Scientist: The target is 50S ribosomal protein L18e from the Asgard group: MIKPLKSTNPLKHDLLIKLWSTKRRSWRTVAKKLSKSKKESIRVNLSKINKLTKENDIIVVPGKILGDGNLDHKLTLAAFSFSETTRNKLLQNKIKILTIEELLESNPKGSKIKIIT

The starting nanobody, numbered sequentially along its chain, is: QVQLVESGGGVVQPGRSLRLSCAASGSDIDIYAQGWYRQAPGKQRELVASIIIPLGVTNYADSVKGRFTISRDNSKNTMYLQMNSLKPEDTAVYYCYAVADRSGRPSPGNLRYYWGQGTQVTVSS

Backbone model:
Amino acid sequence: MIKPLKSTNPLKHDLLIKLWSTKRRSWRTVAKKLSKSKKESIRVNLSKINKLTKENDIIVVPGKILGDGNLDHKLTLAAFSFSETTRNKLLQNKIKILTIEELLESNPKGSKIKIIT
Amino acid sequence: QVQLVESGGGVVQPGRSLRLSCAASGSDIDIYAQGWYRQAPGKQRELVASIIIPLGVTNYADSVKGRFTISRDNSKNTMYLQMNSLKPEDTAVYYCYAVADRSGRPSPGNLRYYWGQGTQVTVSS
Repeated sequence: MIKPLKSTNPLKHDLLIKLWSTKRRSWRTVAKKLSKSKKESIRVNLSKINKLTKENDIIVVPGKILGDGNLDHKLTLAAFSFSETTRNKLLQNKIKILTIEELLESNPKGSKIKIIT
Repeated sequence: QVQLVESGGGVVQPGRSLRLSCAASGSDIDIYAQGWYRQAPGKQRELVASIIIPLGVTNYADSVKGRFTISRDNSKNTMYLQMNSLKPEDTAVYYCYAVADRSGRPSPGNLRYYWGQGTQVTVSS
């Protein structure tokens, strides 16, 4: 049985502080949704993302992206974590993937981000 | 500048309680998080508890969960650590900290960590 790859949970607290400190409504919304308990944490499959997005969208999932489904268009996709199979599928399809912290560093104002939950 | 003043440390027997306080002061400062680290002799400093302000999200080290409670009194600008069921392994210097930036200038890159002087907690028979 293959053990799942652990997310960078020790950094979640620091990320929440950074998101909140932007004072931007978009990033503070991401912080609130990411702060939910483990049992209430957000998990989103690729199929839902595909339905709700268009080419060149900048997408933030404040949680984990799961691998069910596919994306039929190019976009920028940020999440707290990806399953390993999902990460590999997205990289093979040349989809730009980021952590939330990476997107925050490049877009601190949160311009044009779409939050999917 | 944020100034942090700790109090409440001391020597107690195992099973007893202590309450640490950390009063924060400073002008034109937004505080986004506060918490406690501890350092036992010969060990690295470790996180004990933290709280994100104003979200109220708390985080605890596994070794203190269920025994320690972090809280904040916004009217006094003071953070507390209630330490119940103290054990000898809780013996350490406890440091409060705050994460802050200057008000009115939102920037993730301007976050600063501020530290108190430390207060000794000793749990022994």

Colleague: Every structure here, and every gain, loss or tie in binding, is computed rather than measured.

Scientist: The first design is S107G, in CDR3, where serine grazes target S21. Does it bind worse than the start?

Colleague: No, it is predicted to bind better and becomes the current lead. G107 forms a backbone-to-backbone hydrogen bond with S21, probably because glycine lets the loop bend closer.

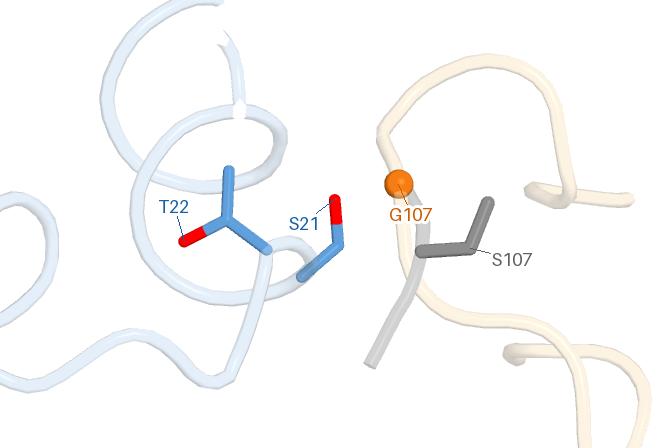
S107G near target S21 and T22, with the old side chain gray, the new orange and target residues blue. In every panel, a dashed line is a polar contact in that particular model; a bond that most other predictions lack is treated as absent in the text.

Scientist: In CDR2, L55 rests against target L16, W20 and K32. In CDR3, L111 meets target I17, K18 and S21, and Y113 meets P4. What does L55V/L111F/Y113D do?

Colleague: Predicted binding drops sharply. No reliable pose emerges, so neither the contacts nor any single swap can explain the loss.

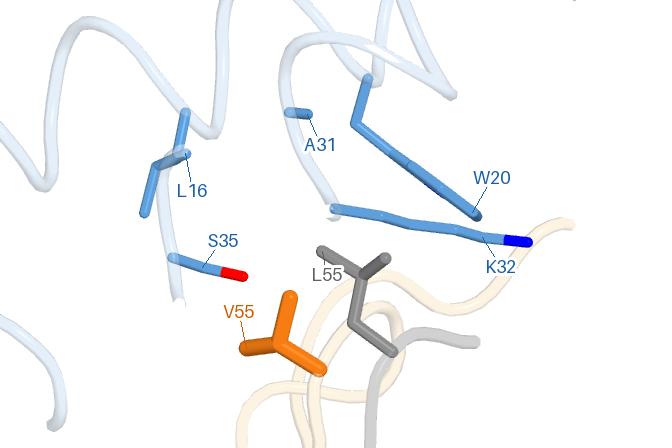
L55V with target L16, W20, A31, K32 and S35.

Scientist: Does Y113R alone, replacing the ring against target P4, outperform the current lead?

Colleague: No, it underperforms in the predictions. Arginine finds no lasting contact, perhaps because a flexible, charged chain sits less well against proline than a ring does.

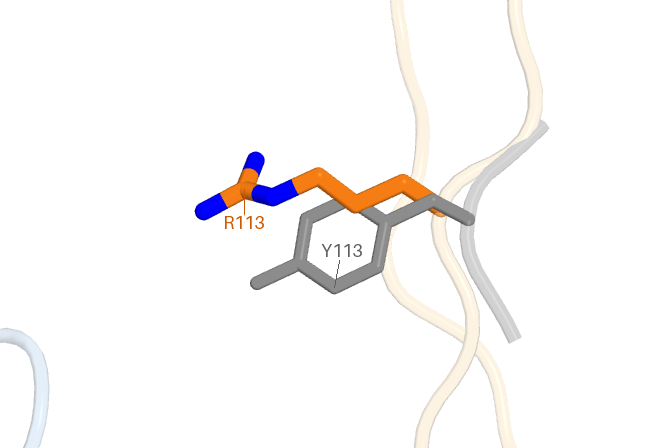
Y113R, with the old binder laid onto the new pose and no target residue near enough to draw.

Scientist: Y32 in CDR1 lies against target W20 and S21. In CDR3, Y97 has no stable contact and P106 brushes target S21 and T22. Briefly, Y32W/Y97G/P106Q and binding?

Colleague: Little predicted effect, so the current lead stays. W32 keeps the same partners, G97 grazes target P4, and Q106 grazes K23 and R24. Binder Y37 and V99 reach target L5, and R105 gains a backbone hydrogen bond to target K23, but D30 loses its salt bridge to that lysine. These changes may cancel.

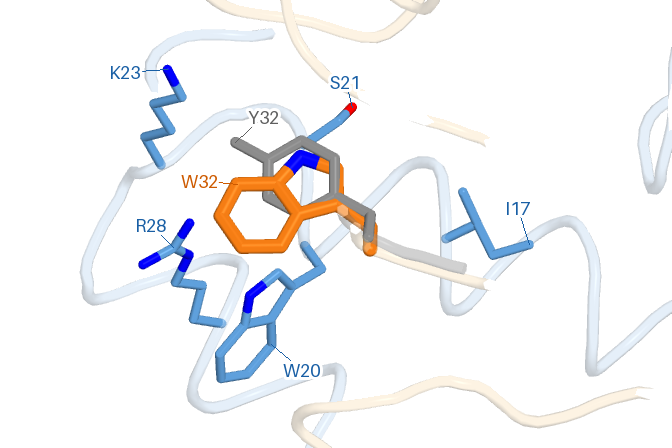
Y32W with target I17, W20, S21, K23 and R28.

Scientist: D30 in CDR1 pairs with target K23, L55 covers L16, W20 and K32, and Y113 meets P4. How would D30P/L55Q/Y113W fare?

Colleague: Likely worse, and it is modelled in a different pose. P30 grazes target K96, Q55 hydrogen-bonds to target N56 and T76, and W113 lies against E105. Removing both a charge pair and a hydrophobic contact may undermine the original site.

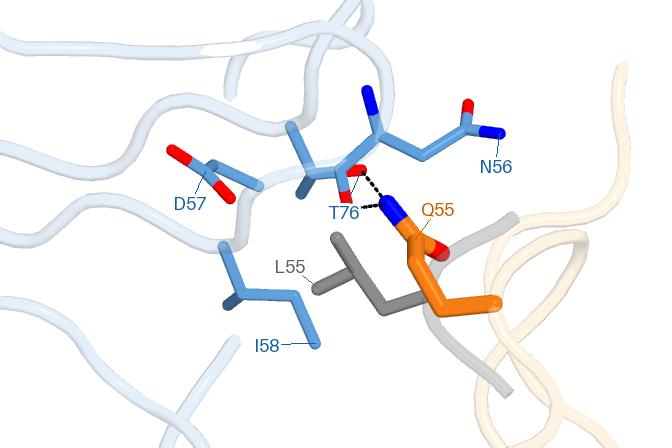
L55Q with target N56, D57, I58 and T76, the old binder laid onto the new pose.

Scientist: P106 only skims target S21 and T22. Is P106S worse than the current lead?

Colleague: No, it is predicted to be better and takes over. S106 settles against target T22 and K23, and binder R105 gains the backbone hydrogen bond to K23. That bond also appeared in the design containing P106Q, suggesting that proline restrains the loop.

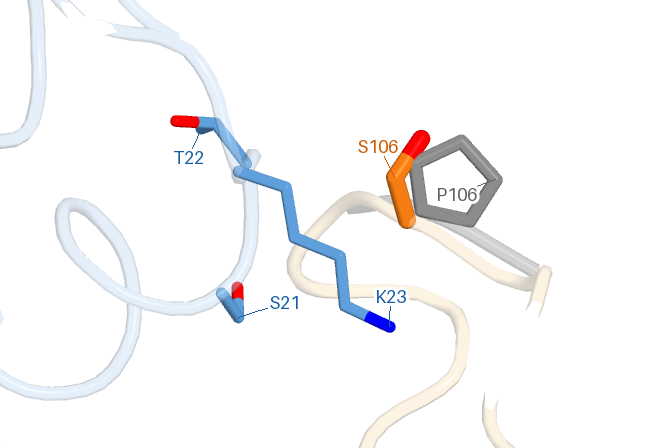
P106S with target S21, T22 and K23.

Scientist: In CDR2, I52 sits on target H13, L16 and I17, while V57 grazes S35. S103 in CDR3 grazes target K23. How does I52V/V57Y/S103K affect binding?

Colleague: Predicted strength increases, making this the current lead. V52 keeps the same partners, K103 still only brushes K23, and Y57 spreads across target K12, H13, L16 and S35. Binder L55 adds target S35, while L111 loses K18. The ring's wider coverage of the helical surface is a plausible cause, though no swap is isolated.

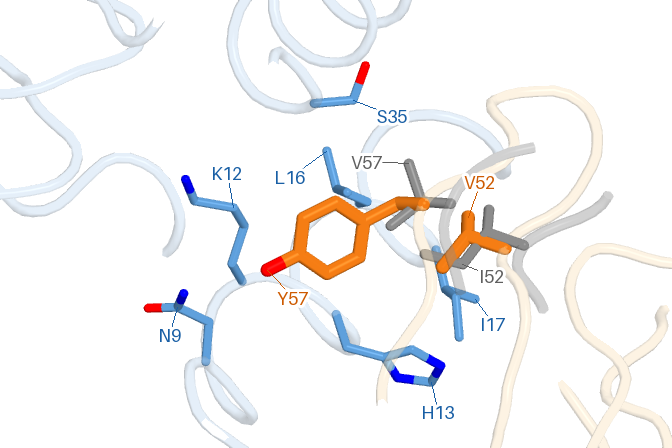
I52V and V57Y with target N9, K12, H13, L16, I17 and S35.

Scientist: R105 in CDR3 has that backbone bond to target K23. Does R105L beat the current lead?

Colleague: No, predicted performance is on par, and the swap is not kept. Leucine makes the same bond, which presumably needs no particular side chain.

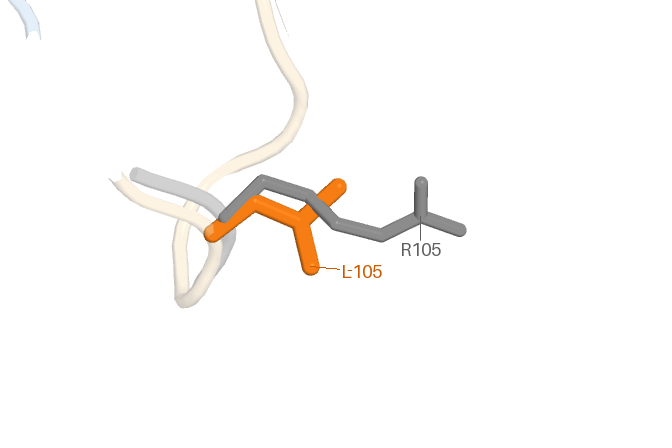
R105L, with no target residue near enough to draw.

Scientist: I29 and Q34 in CDR1 have no regular target contact, and R105 bonds to K23. What about I29Y/Q34E/R105L and binding?

Colleague: Essentially no predicted effect, so nothing carries forward. Y29 and E34 make no lasting contact either, and L105 keeps the bond. Binder N59 leaves target H13 without an evident cost.

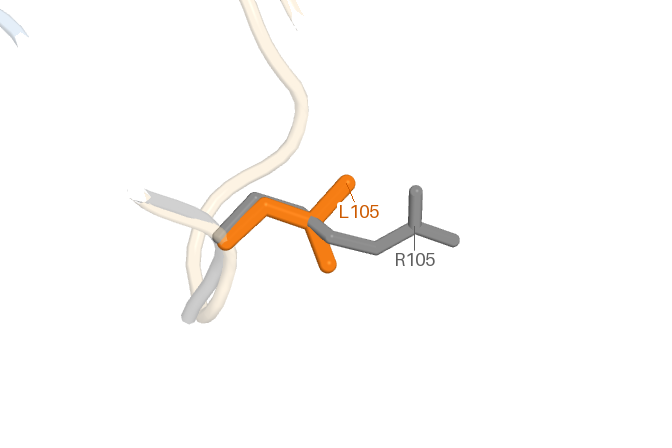
R105L in the combined design, with no target residue close enough to show.

Scientist: G109 in CDR3 has no consistent target partner. How would G109E compare?

Colleague: Likely level with the current lead, which stays. Glutamate finds no partner either, so its charge probably adds little.

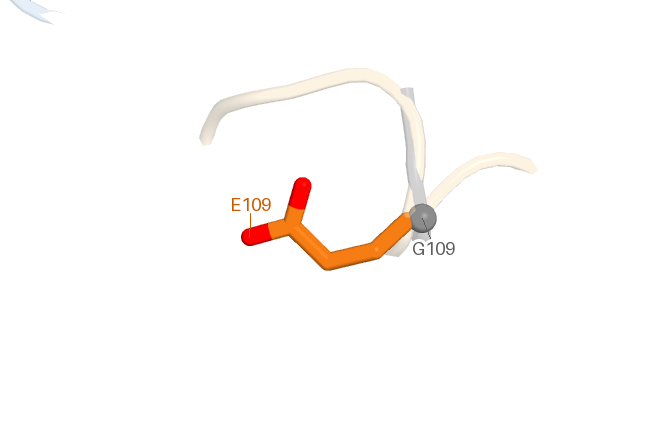
G109E, with no target residue near enough to draw.

Scientist: P54 in CDR2 rests on target W20, Y57 covers K12, H13, L16 and S35, and G107 bonds to S21. Is P54E/Y57W/G107H worse?

Colleague: Yes, it is predicted to be worse, and the pose shifts. E54 hydrogen-bonds to W20 and W57 keeps tyrosine's partners, but H107 trades the S21 bond for contact with target P108. Despite some new packing elsewhere, binder D101 loses a salt bridge to target K23, and N59 leaves H13. The larger side chains may displace the loops.

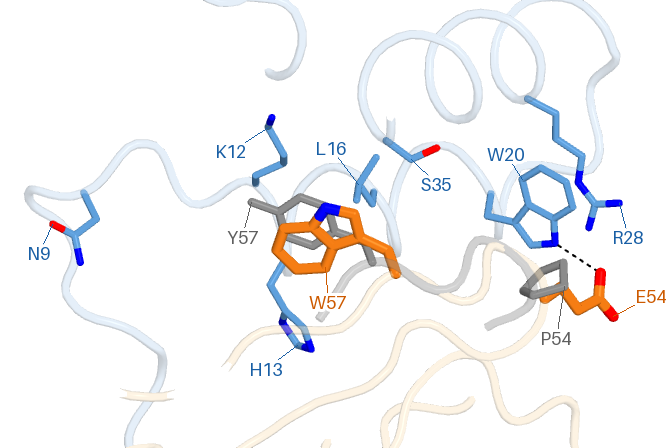
Y57W and P54E with target N9, K12, H13, L16, W20, R28 and S35.

Scientist: What is the impact of P54G alone, removing the proline against target W20?

Colleague: Predicted binding weakens. Glycine scarcely reaches W20, and the pose shifts. Binder Y32 gains contact with target K23, but the D101 and R105 bonds to it disappear, as does N59's contact with H13. Proline probably supplies both a surface for tryptophan and stiffness for CDR2.

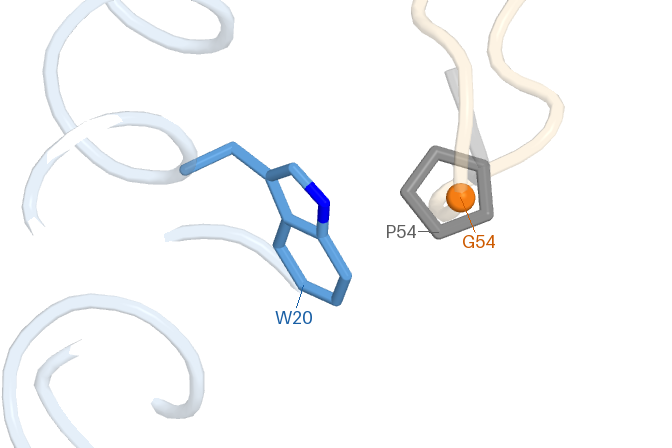
P54G with target W20.

Scientist: Y57 spans target K12, H13, L16 and S35. Does Y57W alone outperform the current lead?

Colleague: No, it is expected to underperform. Tryptophan keeps those partners and adds target N9, yet binder N59 again loses H13 and D101 loses K23. The double ring may be too bulky to leave the rest of the interface seated.

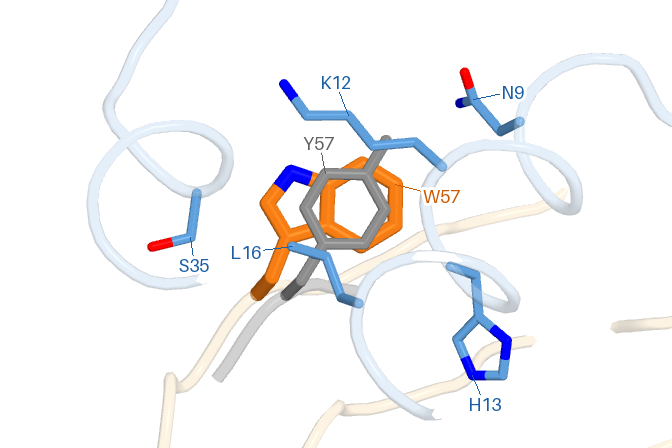
Y57W with target N9, K12, H13, L16 and S35.

Scientist: N59 in CDR2 touches target H13. In CDR3, S106 meets target T22 and K23, and binder P108 meets K18. Briefly, N59S/S106Y/P108N?

Colleague: It impairs predicted binding. S59 only skims target N9 and H13, Y106 moves to R24, and N108 has no stable contact. Binder Y60 gains a backbone bond to target T8, but D101 loses K23. Both loops seem to loosen, though the blame cannot be divided.

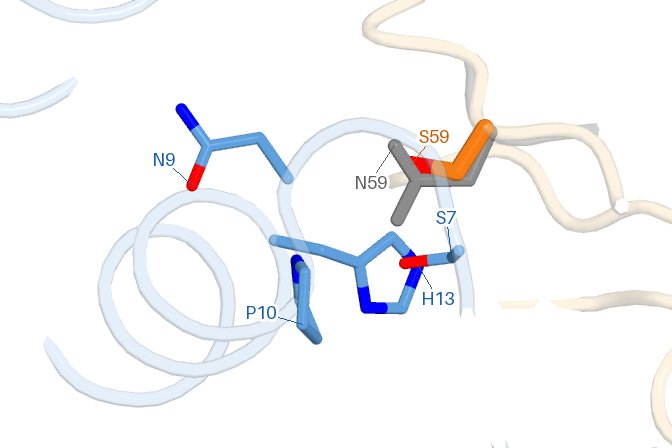
N59S with target S7, N9, P10 and H13.

Scientist: Y57 covers target K12, H13, L16 and S35. In CDR3, G104 brushes target K23, and Y113 by now has no steady partner. How would Y57F/G104K/Y113N fare?

Colleague: Likely better, and it becomes the current lead. F57 keeps the same partners, K104 only grazes K23, and N113 stays free. Binder K103 gains a backbone hydrogen bond to target K23, which may help, but the contacts don't reveal which swap is responsible.

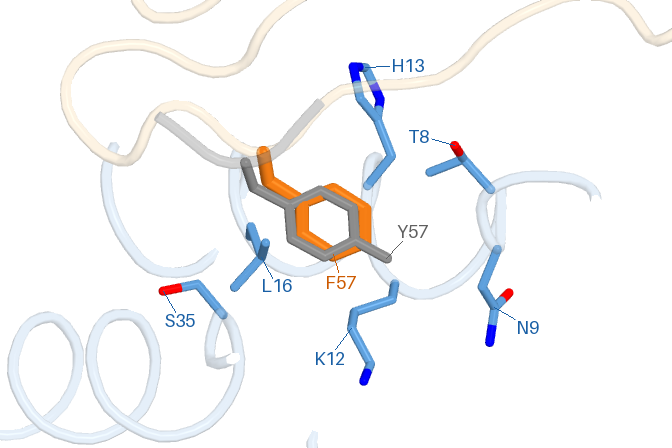
Y57F with target T8, N9, K12, H13, L16 and S35.

Scientist: Which design is best overall?

Colleague: That one, which carries I52V/V57F/S103K/G104K/P106S/S107G/Y113N and is predicted to bind far better than the start, with a confidently modelled interface: QVQLVESGGGVVQPGRSLRLSCAASGSDIDIYAQGWYRQAPGKQRELVASIVIPLGFTNYADSVKGRFTISRDNSKNTMYLQMNSLKPEDTAVYYCYAVADRKKRSGPGNLRNYWGQGTQVTVSS

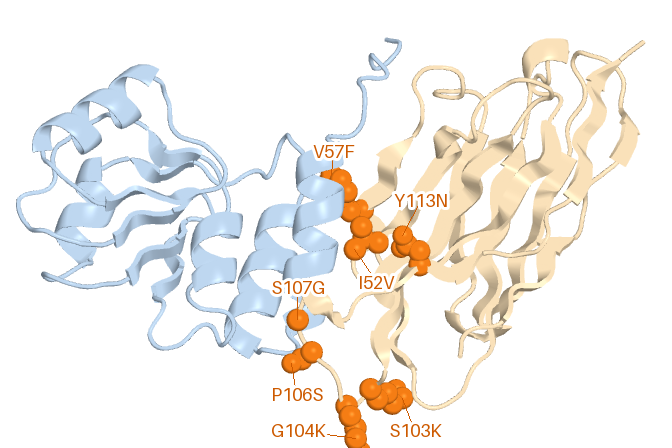
The final complex, target pale blue and binder pale orange, with side chains that differ from the start as orange spheres.

Scientist: What does this target want from a binder?

Colleague: The predictions favor mostly nonpolar cover for the helical face bearing target H13, L16, I17 and W20. That means valine or isoleucine at binder position 52, proline at 54, leucine at 55 and a single aromatic ring at 57. Binder Y32 also lies against W20, while S50 and N59 meet H13.

At target K23, in a loop, they favor salt bridges from binder D30 and D101, plus backbone hydrogen bonds from 102, 103 and 105. Serine at 106 and glycine at 107 appear to let CDR3 fit against target S21 and K23, while positions 105 and 109 tolerate the swaps tried.

They disfavor glycine at 54, tryptophan at 57, and arginine at 113 while that position touches target P4. Combinations that replace L55 or put bulky rings at 106 or 107 also fare worse, though those swaps are never tested alone.